Edits to a minibinder against a Paracoccus homiensis MerR-family regulator

A helix-borne tyrosine, set beside a small nonpolar patch and several arginines, marks the site examined here on a MerR-family DNA-binding transcriptional regulator from Paracoccus homiensis. All structures and binding effects below are computed predictions, not experimental findings.

Target sequence: MFSIGQMSRQSGVKVPTIRYYEQIGLLPAPDRSAGNQRRYDQAALQQLRFIRHARQLGFHLDAIAGLIELQSLPDPSCHDARRIARAQLSEVRGRIARLQALETELDRIAEGCHGDCGPGDCVVLASVADHASCVTAHDAPPDLGDSPRGAP

Starting binder, 73 residues: MTLREEFRRKARRARRAIRRNSPRALEYFEQGFEALMAAFMEEHGLGEEELDEFYDEYEDEMDEFVAFAFAPQ

Predicted starting complex, target first:
């Protein structure tokens, strides 16, 4: 049996995240010791490690819940698991395409600078200012800020 | 400033990211907790062996931290 601290150290998942997974049902509720301390078995540790690995591959929690549900089936089908993985692969490919468009644009901006700009006359700075306000050519409307993407 | 107050402050930052449905909301939550724990351990000279006792002692505070960060609107 493991304490929550041992679960955290052996999985790499932080303690409050373990408690969050319990609250949303992604990890089963643990047994309690006589001192009312959480106690976990080997199966709980293995499930926590699975969740950690799936997150490292970029799966969102709802996809991970689907994968865990498939693992509990007595006759697991690869069709549903493959569908979940293909959706993640499509997401990754979209990110790659956006990064490639950004690379192309930065390359154009850097090539536009001849290295002989006067004070207040920098082509790179002017290109960044104009590009941020007028992006049309390479993909869907850009969202290049640090803000979260997507509607509420 | 008490540890509970520091947890609440970090939780408010995480809650804001969760409310915006940020794809990195859980990452922000973990980073905030990690930073708080690192500062707390350094300030009090705690090592890893004391950390298990800390998690047991502050279980209610951590449950409150999680509940506040992920509470529905």
């Amino acid at each position: 049996m493991f304490s929550i601290g041992q679960m955290s150290r052996q999985s790499g998942v932080k303690v409050p995240t373990i408690r969050y997974y319990e609250q949303i049902g992604l990890l089963p509720a643990p047994d309690r010791s006589a001192g009312n301390q959480r106690r976990y078995d080997q199966a709980a540790l293995q499930q926590l490690r699975f969740i950690r690995h799936a997150r490292q591959l970029g799966f969102h929690l709802d996809a991970i819940a689907g994968l865990i549900e498939l693992q509990s089936l007595p006759d697991p089908s690869c069709h549903d698991a493959r569908r979940i993985a293909r959706a993640q692969l499509s997401e990754v490919r979209g990110r790659i395409a956006r990064l490639q468009a950004l690379e192309t644009e930065l390359d154009r901006i850097a090539e536009g600078c001849h290295g002989d700009c006067g004070p207040g006359d920098c082509v790179v700075l002017a290109s960044v200012a104009d590009h941020a306000s007028c992006v049309t050519a390479h993909d869907a409307p850009p969202d290049l800020g640090d803000s979260p993407r997507g509607a509420p | 400033m008490t540890l509970r107050e520091e947890f609440r402050r970090k939780a408010r930052r995480a809650r804001r990211a969760i409310r915006r449905n940020s794809p990195r909301a859980l990452e922000y939550f973990e980073q905030g907790f990690e930073a708080l724990m690192a500062a707390f351990m350094e300030e009090h000279g705690l090592g890893e062996e004391e950390l298990d006792e800390f998690y047991d002692e502050y279980e209610d505070e951590m449950d409150e931290f999680v509940a506040f960060a992920f509470a529905p609107q």

The starting binder meets the target with its second and third helices. Its Leu26, Phe29, Phe33, Val66 and Phe70 cover the surface around target Pro16, Thr17 and Tyr20, while its acidic side chains pair with nearby arginines and a lysine. Each variant is made from, and compared with, the working design, meaning the best design up to that point.

Variant 1. With aspartate in place of binder Ser22, predicted affinity increases over that of the starting design. This loop position makes no lasting target contact with either side chain, so local contacts do not explain the gain. Elsewhere, binder Phe33 gains contact with target Lys14 and binder Met62 with Pro16, while the salt bridge from binder Asp63 to Arg38 is among the contacts lost. The edit is carried forward.

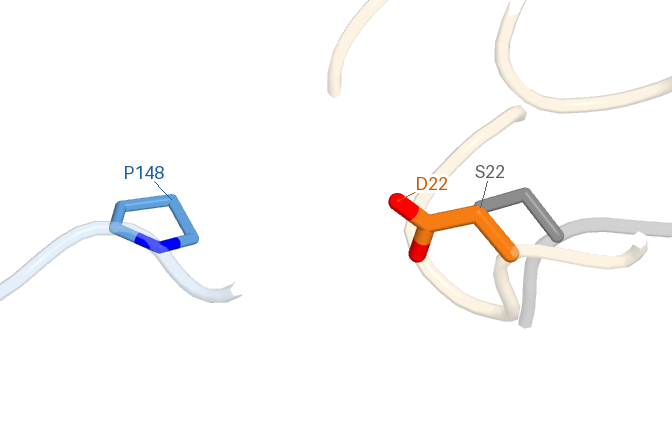
Aspartate (orange) in place of binder Ser22 (gray), with target Pro148 (blue). These views use one predicted model apiece and draw its polar contacts as dashes; the discussion ignores those that don't recur across predictions.

Variant 2. With leucine in place of Val66, in binder helix 3, the predicted interface is worse than that of the working design. Valine rests on target Pro16 and Tyr20, whereas leucine meets Arg19 and Tyr20. Binder Met62 and Phe65 also lose Pro16, suggesting that the longer side chain holds the helix away from the proline. Valine stays.

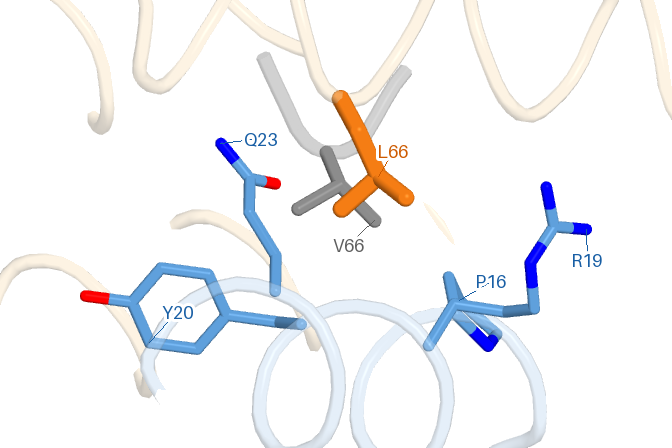
Leucine in place of binder Val66, with target Pro16, Arg19, Tyr20 and Gln23.

Variant 3. With lysine in place of Asp56 and alanine in place of Val66, both in helix 3, the binder is predicted to outbind the working design. Position 56 stays against target Gln37, while position 66 moves from Pro16 and Tyr20 to Gln23. The binder shifts, bringing its Phe29 onto target Arg19 and Tyr20 and taking its Leu26 off Tyr21. The smaller alanine may permit this seating, though this variant cannot separate the edits. Both are carried forward.

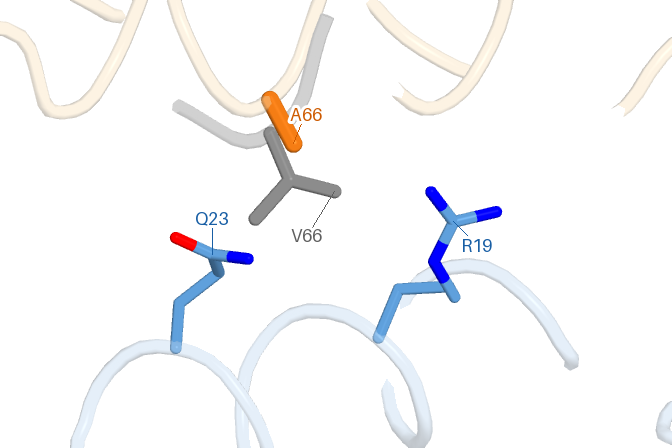
Alanine in place of binder Val66, with target Arg19 and Gln23 and the earlier binder overlaid on the new pose.

Variant 4. The binder carrying arginine in place of Leu26 and tyrosine in place of Phe33 falls far short of the working design in predicted binding. In helix 2, Leu26 lies against target Thr17 and Tyr20, and Phe33 against Pro16 and Arg19; the variant cannot be placed reliably. Both edits put polar groups into a largely nonpolar contact, a plausible cost, but either could be responsible. Neither is kept.

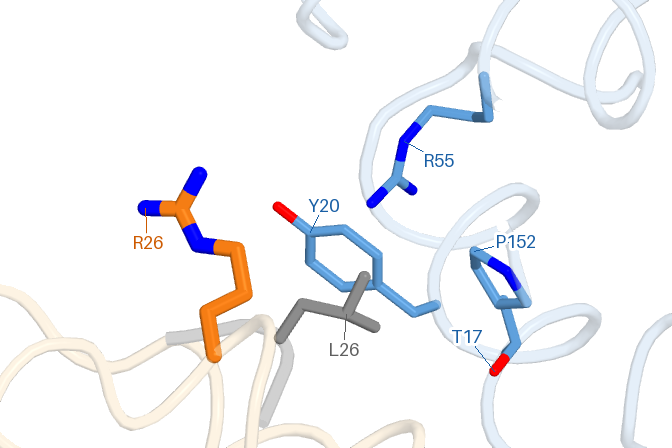
Arginine in place of binder Leu26, with target Thr17, Tyr20, Arg55 and Pro152.

Variant 5. With serine in place of Thr2, the binder's modelled hold on the target is stronger. Neither residue, in the loop at the start of the chain, touches the target consistently, and the contacts offer no explanation. Ser2 joins the working design.

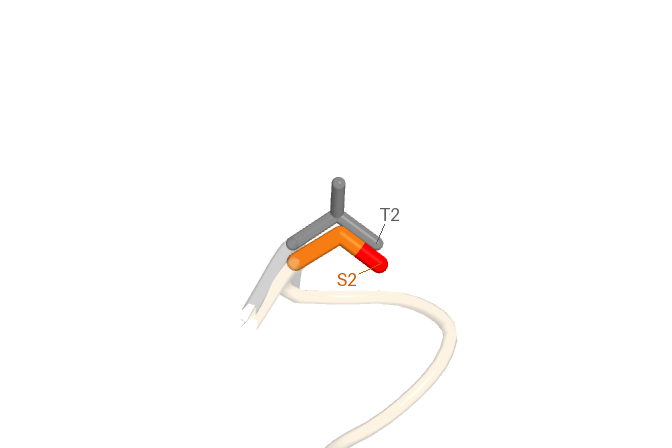
Serine in place of binder Thr2, with no target residue near enough to draw.

Variant 6. With methionine in place of binder Tyr58, the modelled complex seems far more loosely bound. This helix 3 tyrosine has no persistent target contact, yet the variant lacks a dependable binding position. The ring may support the binder's own helical packing, which a flexible methionine might do less well. Tyr58 stays.

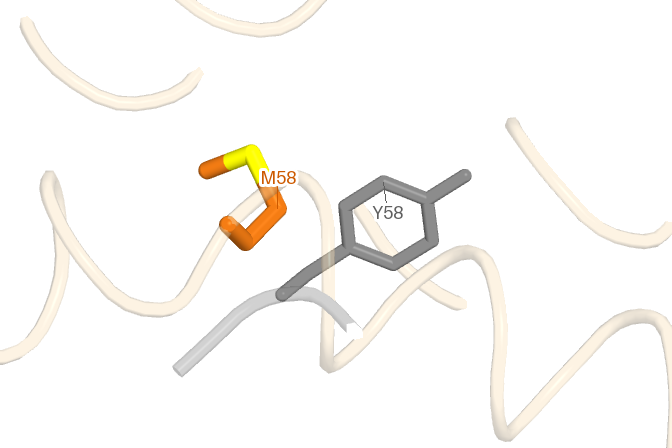
Methionine in place of binder Tyr58, overlaid on the earlier pose, with no target residue near enough to draw.

Variant 7. With valine in place of binder Ala66, predicted affinity decreases sharply. Alanine sits against target Gln23, and restoring valine leaves the binder's placement uncertain. Valine is accommodated in the starting arrangement, so the likely reading is that the seating adopted in variant 3 leaves too little room for a branched side chain. Ala66 is retained.

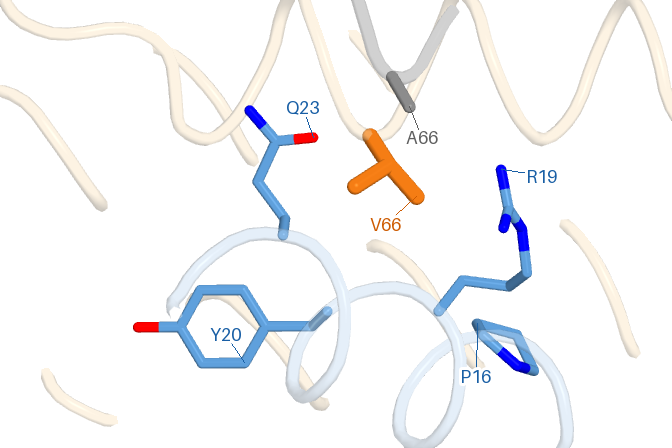
Valine in place of binder Ala66, with target Pro16, Arg19, Tyr20 and Gln23.

Variant 8. With glutamate in place of binder Asp22 and methionine in place of Phe70, the computed interface is far worse than that of the working design. No trustworthy arrangement emerges. Asp22 only grazes target Pro152, whereas Phe70, in helix 3, spans Tyr20, Gln23 and Ile24. Loss of that broad ring is the more obvious suspect, but variant 1 shows that position 22 can also matter. Both edits are dropped.

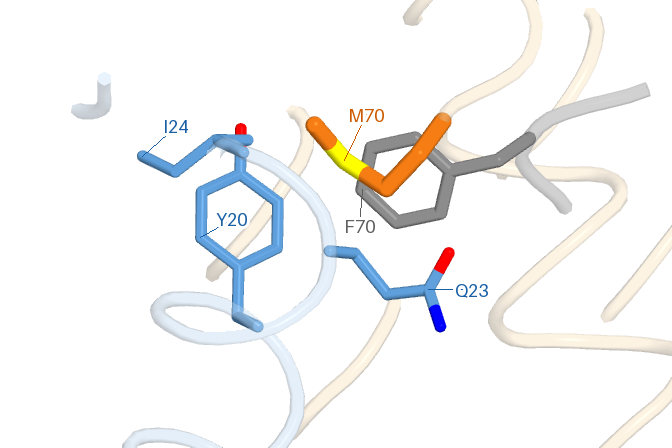
Methionine in place of binder Phe70, overlaid on the earlier pose, with target Tyr20, Gln23 and Ile24.

Variant 9. With methionine in place of Phe33 and glutamate in place of Lys56, the binder is expected to roughly match the working design. Methionine keeps the ring's contacts with target Pro16 and Arg19 but loses Val15. Glutamate, like lysine, touches and hydrogen-bonds to target Gln37, and it adds a salt bridge to Arg39. The edits may each be neutral or may offset one another. The working design is unchanged.

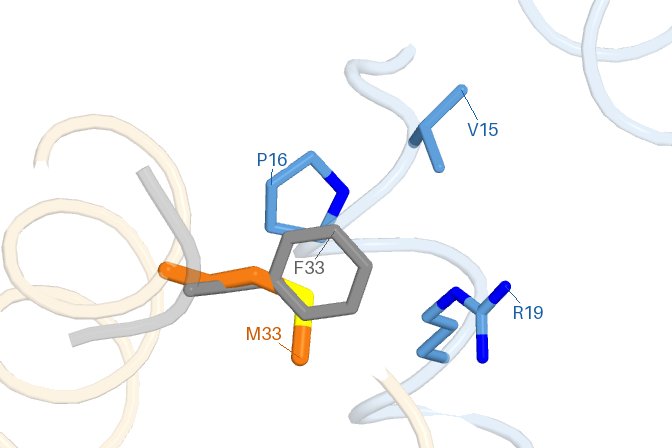
Methionine in place of binder Phe33, with target Val15, Pro16 and Arg19.

Variant 10. The binder carrying aspartate in place of Lys56 is predicted to underperform the working design by a wide margin. Aspartate still touches target Gln37, but the backbone hydrogen bond disappears and the binder shifts, drawing its Ile18 and Leu26 off target Tyr20. Since glutamate is tolerated alongside Met33 in variant 9, shortness seems a likelier cause than negative charge. Lys56 stays.

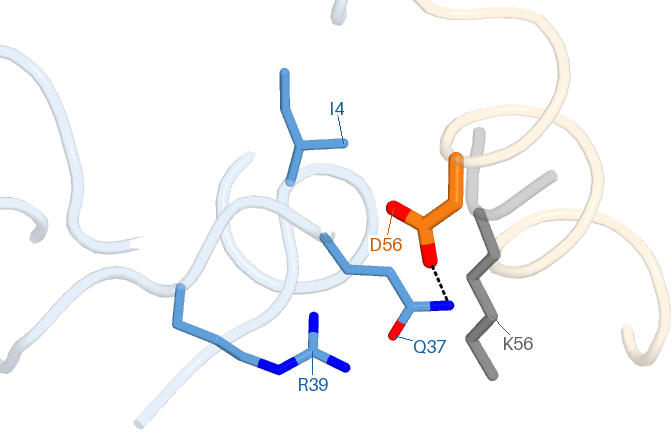
Aspartate in place of binder Lys56, with target Ile4, Gln37 and Arg39.

Variant 11. With leucine in place of Glu34, in helix 2, the binder's predicted hold is much weaker. Glutamate forms a salt bridge with target Lys14; leucine instead lies on Thr17 and Tyr20, with the binder in a different orientation. The charge pair probably helps align the helix on the site, which a hydrocarbon side chain cannot do in the same way. Glu34 is kept.

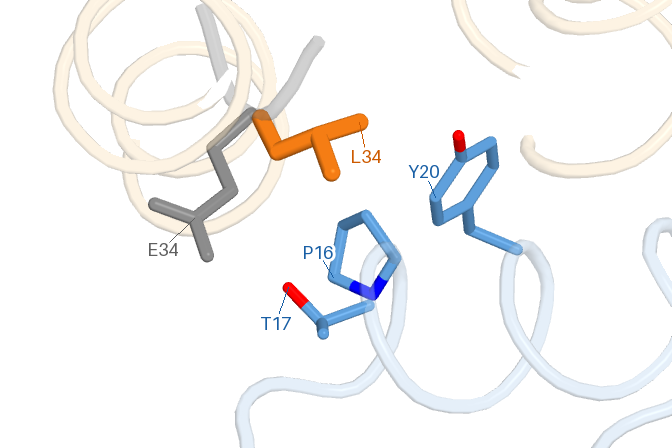
Leucine in place of binder Glu34, with target Pro16, Thr17 and Tyr20 and the earlier binder overlaid on the new pose.

Variant 12. With aspartate in place of Ala25 and tyrosine in place of Phe29, both in binder helix 2, the computed complex seems much more loosely bound. Ala25 brushes target Tyr20 and Pro152, and Phe29 presses against Arg19 and Tyr20; the variant has no well-defined position. A new charge or hydroxyl beside Tyr20 may be costly to shield from water, though the two effects are not separated. Neither edit is kept.

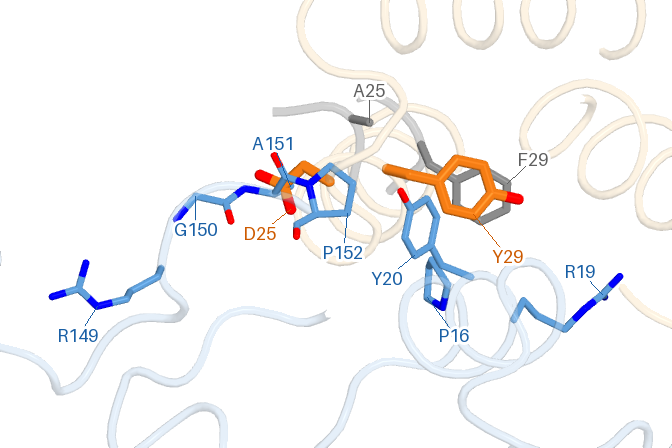
Aspartate and tyrosine in place of binder Ala25 and Phe29, overlaid on the earlier pose, with target Pro16, Arg19, Tyr20, Arg149, Gly150, Ala151 and Pro152.

Variant 13. With leucine in place of Tyr55, in binder helix 3, predicted affinity decreases. Tyrosine covers target Ile4, Gly5 and Val15, while leucine keeps Ile4 and Val15 but misses Gly5. Glycine leaves its backbone accessible, and a long, flat ring probably covers it better than a short, branched chain. Tyr55 remains.

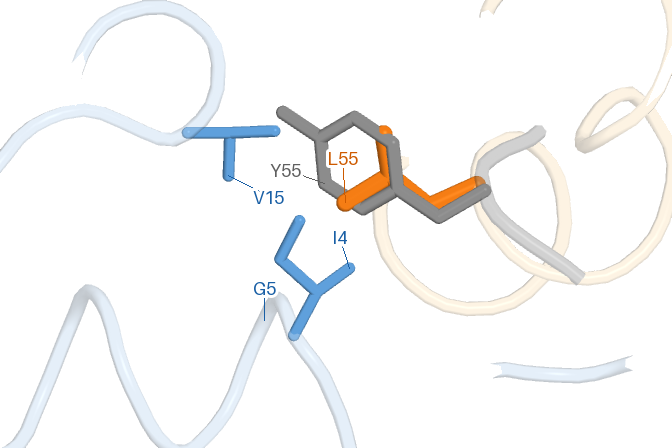
Leucine in place of binder Tyr55, with target Ile4, Gly5 and Val15.

Variant 14. With isoleucine in place of binder Arg24, the predicted interface is much poorer than that of the working design. This loop arginine makes only glancing contact with target Ala151, too little to explain why the variant cannot be positioned with confidence. A branched, nonpolar residue may suit the loop badly. The edit is discarded.

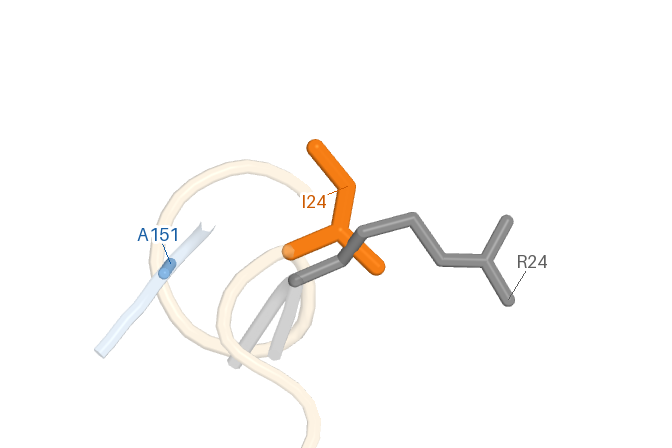
Isoleucine in place of binder Arg24, overlaid on the earlier pose, with target Ala151.

Variant 15. With tyrosine in place of Ile18 and isoleucine in place of Asn21, the binder is expected to trail far behind the working design. Ile18 reaches target Tyr20 from helix 1, while Asn21, in a loop, has no regular target partner. The variant's placement is unresolved. Crowding near Tyr20 or a disturbed loop could each account for this, and both edits are dropped.

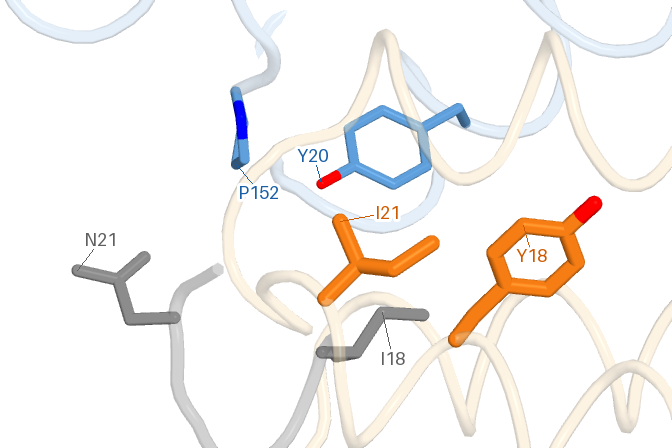
Tyrosine and isoleucine in place of binder Ile18 and Asn21, overlaid on the earlier pose, with target Tyr20 and Pro152.

Variant 16. The binder carrying threonine in place of Lys56 and lysine in place of Asp63 greatly underperforms the working design in modelled binding. Lys56 has a backbone hydrogen bond with target Gln37, and Asp63, also in helix 3, forms salt bridges with Arg19, Arg32 and Arg38. The variant yields no reliable complex. Those arginines should repel a lysine at 63, but shortening residue 56 may also contribute. Neither edit is retained.

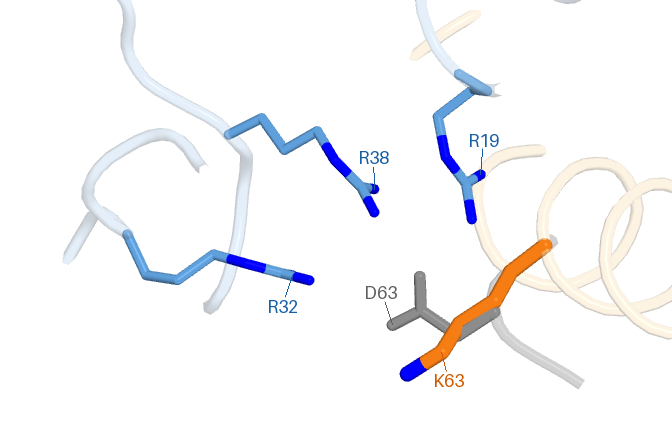
Lysine in place of binder Asp63, with target Arg19, Arg32 and Arg38.

Variant 17. With valine in place of Ala39 and methionine in place of Glu59, the binder's computed hold is stronger. Position 39, in helix 2, has no stable target contact in either form. In helix 3, Glu59 touches target Gln37 and engages Arg38 through a salt bridge and a hydrogen bond to its backbone; methionine trades these for contact with Arg19. Binder Phe29 loses Arg19, and Asp63 loses its bridge to Arg32. Methionine may pack well along the arginine's hydrocarbon stem, or valine may firm up the binder, so the credit cannot be assigned. Both edits are carried forward.

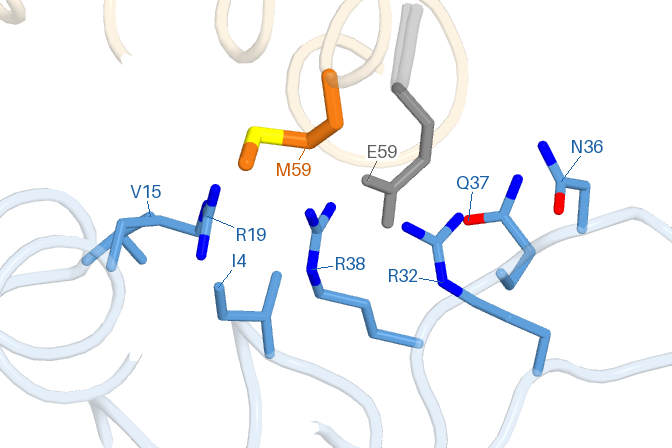
Methionine in place of binder Glu59, with target Ile4, Val15, Arg19, Arg32, Asn36, Gln37 and Arg38.

Variant 18. With glutamine in place of binder Arg24 and tryptophan in place of Met59, the predicted complex seems more loosely bound. Neither residue at 24 engages the target steadily. Position 59 moves from target Arg19 to Arg38, and binder Asp63 regains its bridge to Arg32. The rigid indole may fit less well than methionine, although the loop edit cannot be excluded. Neither is kept.

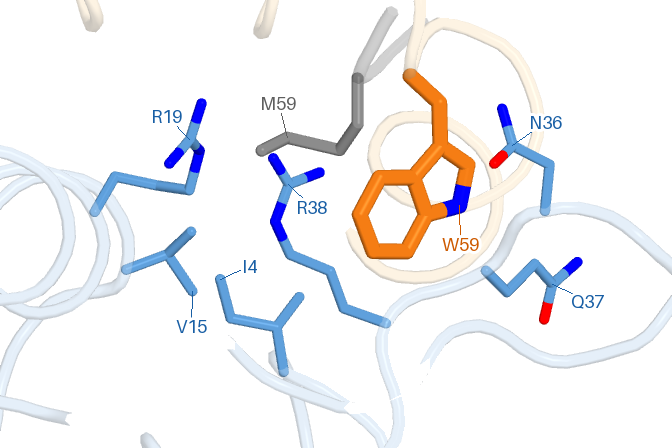
Tryptophan in place of binder Met59, with target Ile4, Val15, Arg19, Asn36, Gln37 and Arg38.

The best design overall is variant 17, which differs from the start by Ser2, Asp22, Val39, Lys56, Met59 and Ala66. It is predicted to bind far better than the starting design, and its interface is modelled with confidence.

Final binder: MSLREEFRRKARRARRAIRRNDPRALEYFEQGFEALMAVFMEEHGLGEEELDEFYKEYMDEMDEFAAFAFAPQ

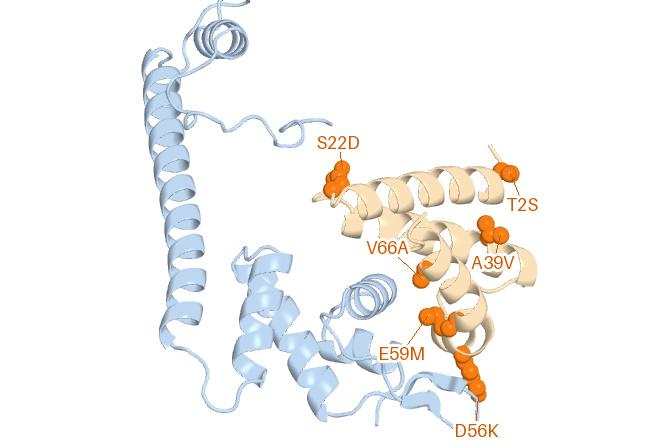
The final complex, with the target pale blue, the binder pale orange and the side chains that differ from the start as orange spheres.

The predictions favor a nonpolar binder face over target Val15, Pro16 and Tyr20, built from aliphatic Ile18 and Leu26 and aromatic Phe29, Phe33 and Phe70. Every edit to these residues comes paired with another, so their individual requirements remain inferences. Single edits support a small residue at binder position 66, against target Gln23, a tyrosine ring at 55, over Ile4 and Val15, and a long side chain at 56, beside Gln37. Flexible methionine at 59 appears to suit target Arg19, at least together with binder Val39.

Around this face, the predictions favor acidic binder residues opposite the target's positive charges: Glu34 with Lys14, Asp63 with Arg19 and Arg38, and the untested Asp52 with Arg9. Binder Glu30, also untested, hydrogen-bonds to target Thr17. The predictions argue against bulk at binder position 66, aspartate at 56 and leucine at 34 or 55, and, less directly, against positive charge at 63 or polar groups within the nonpolar face. They also favor keeping binder Ser2, Asp22, Arg24 and Tyr58, which affect predicted binding despite having little or no contact with the target.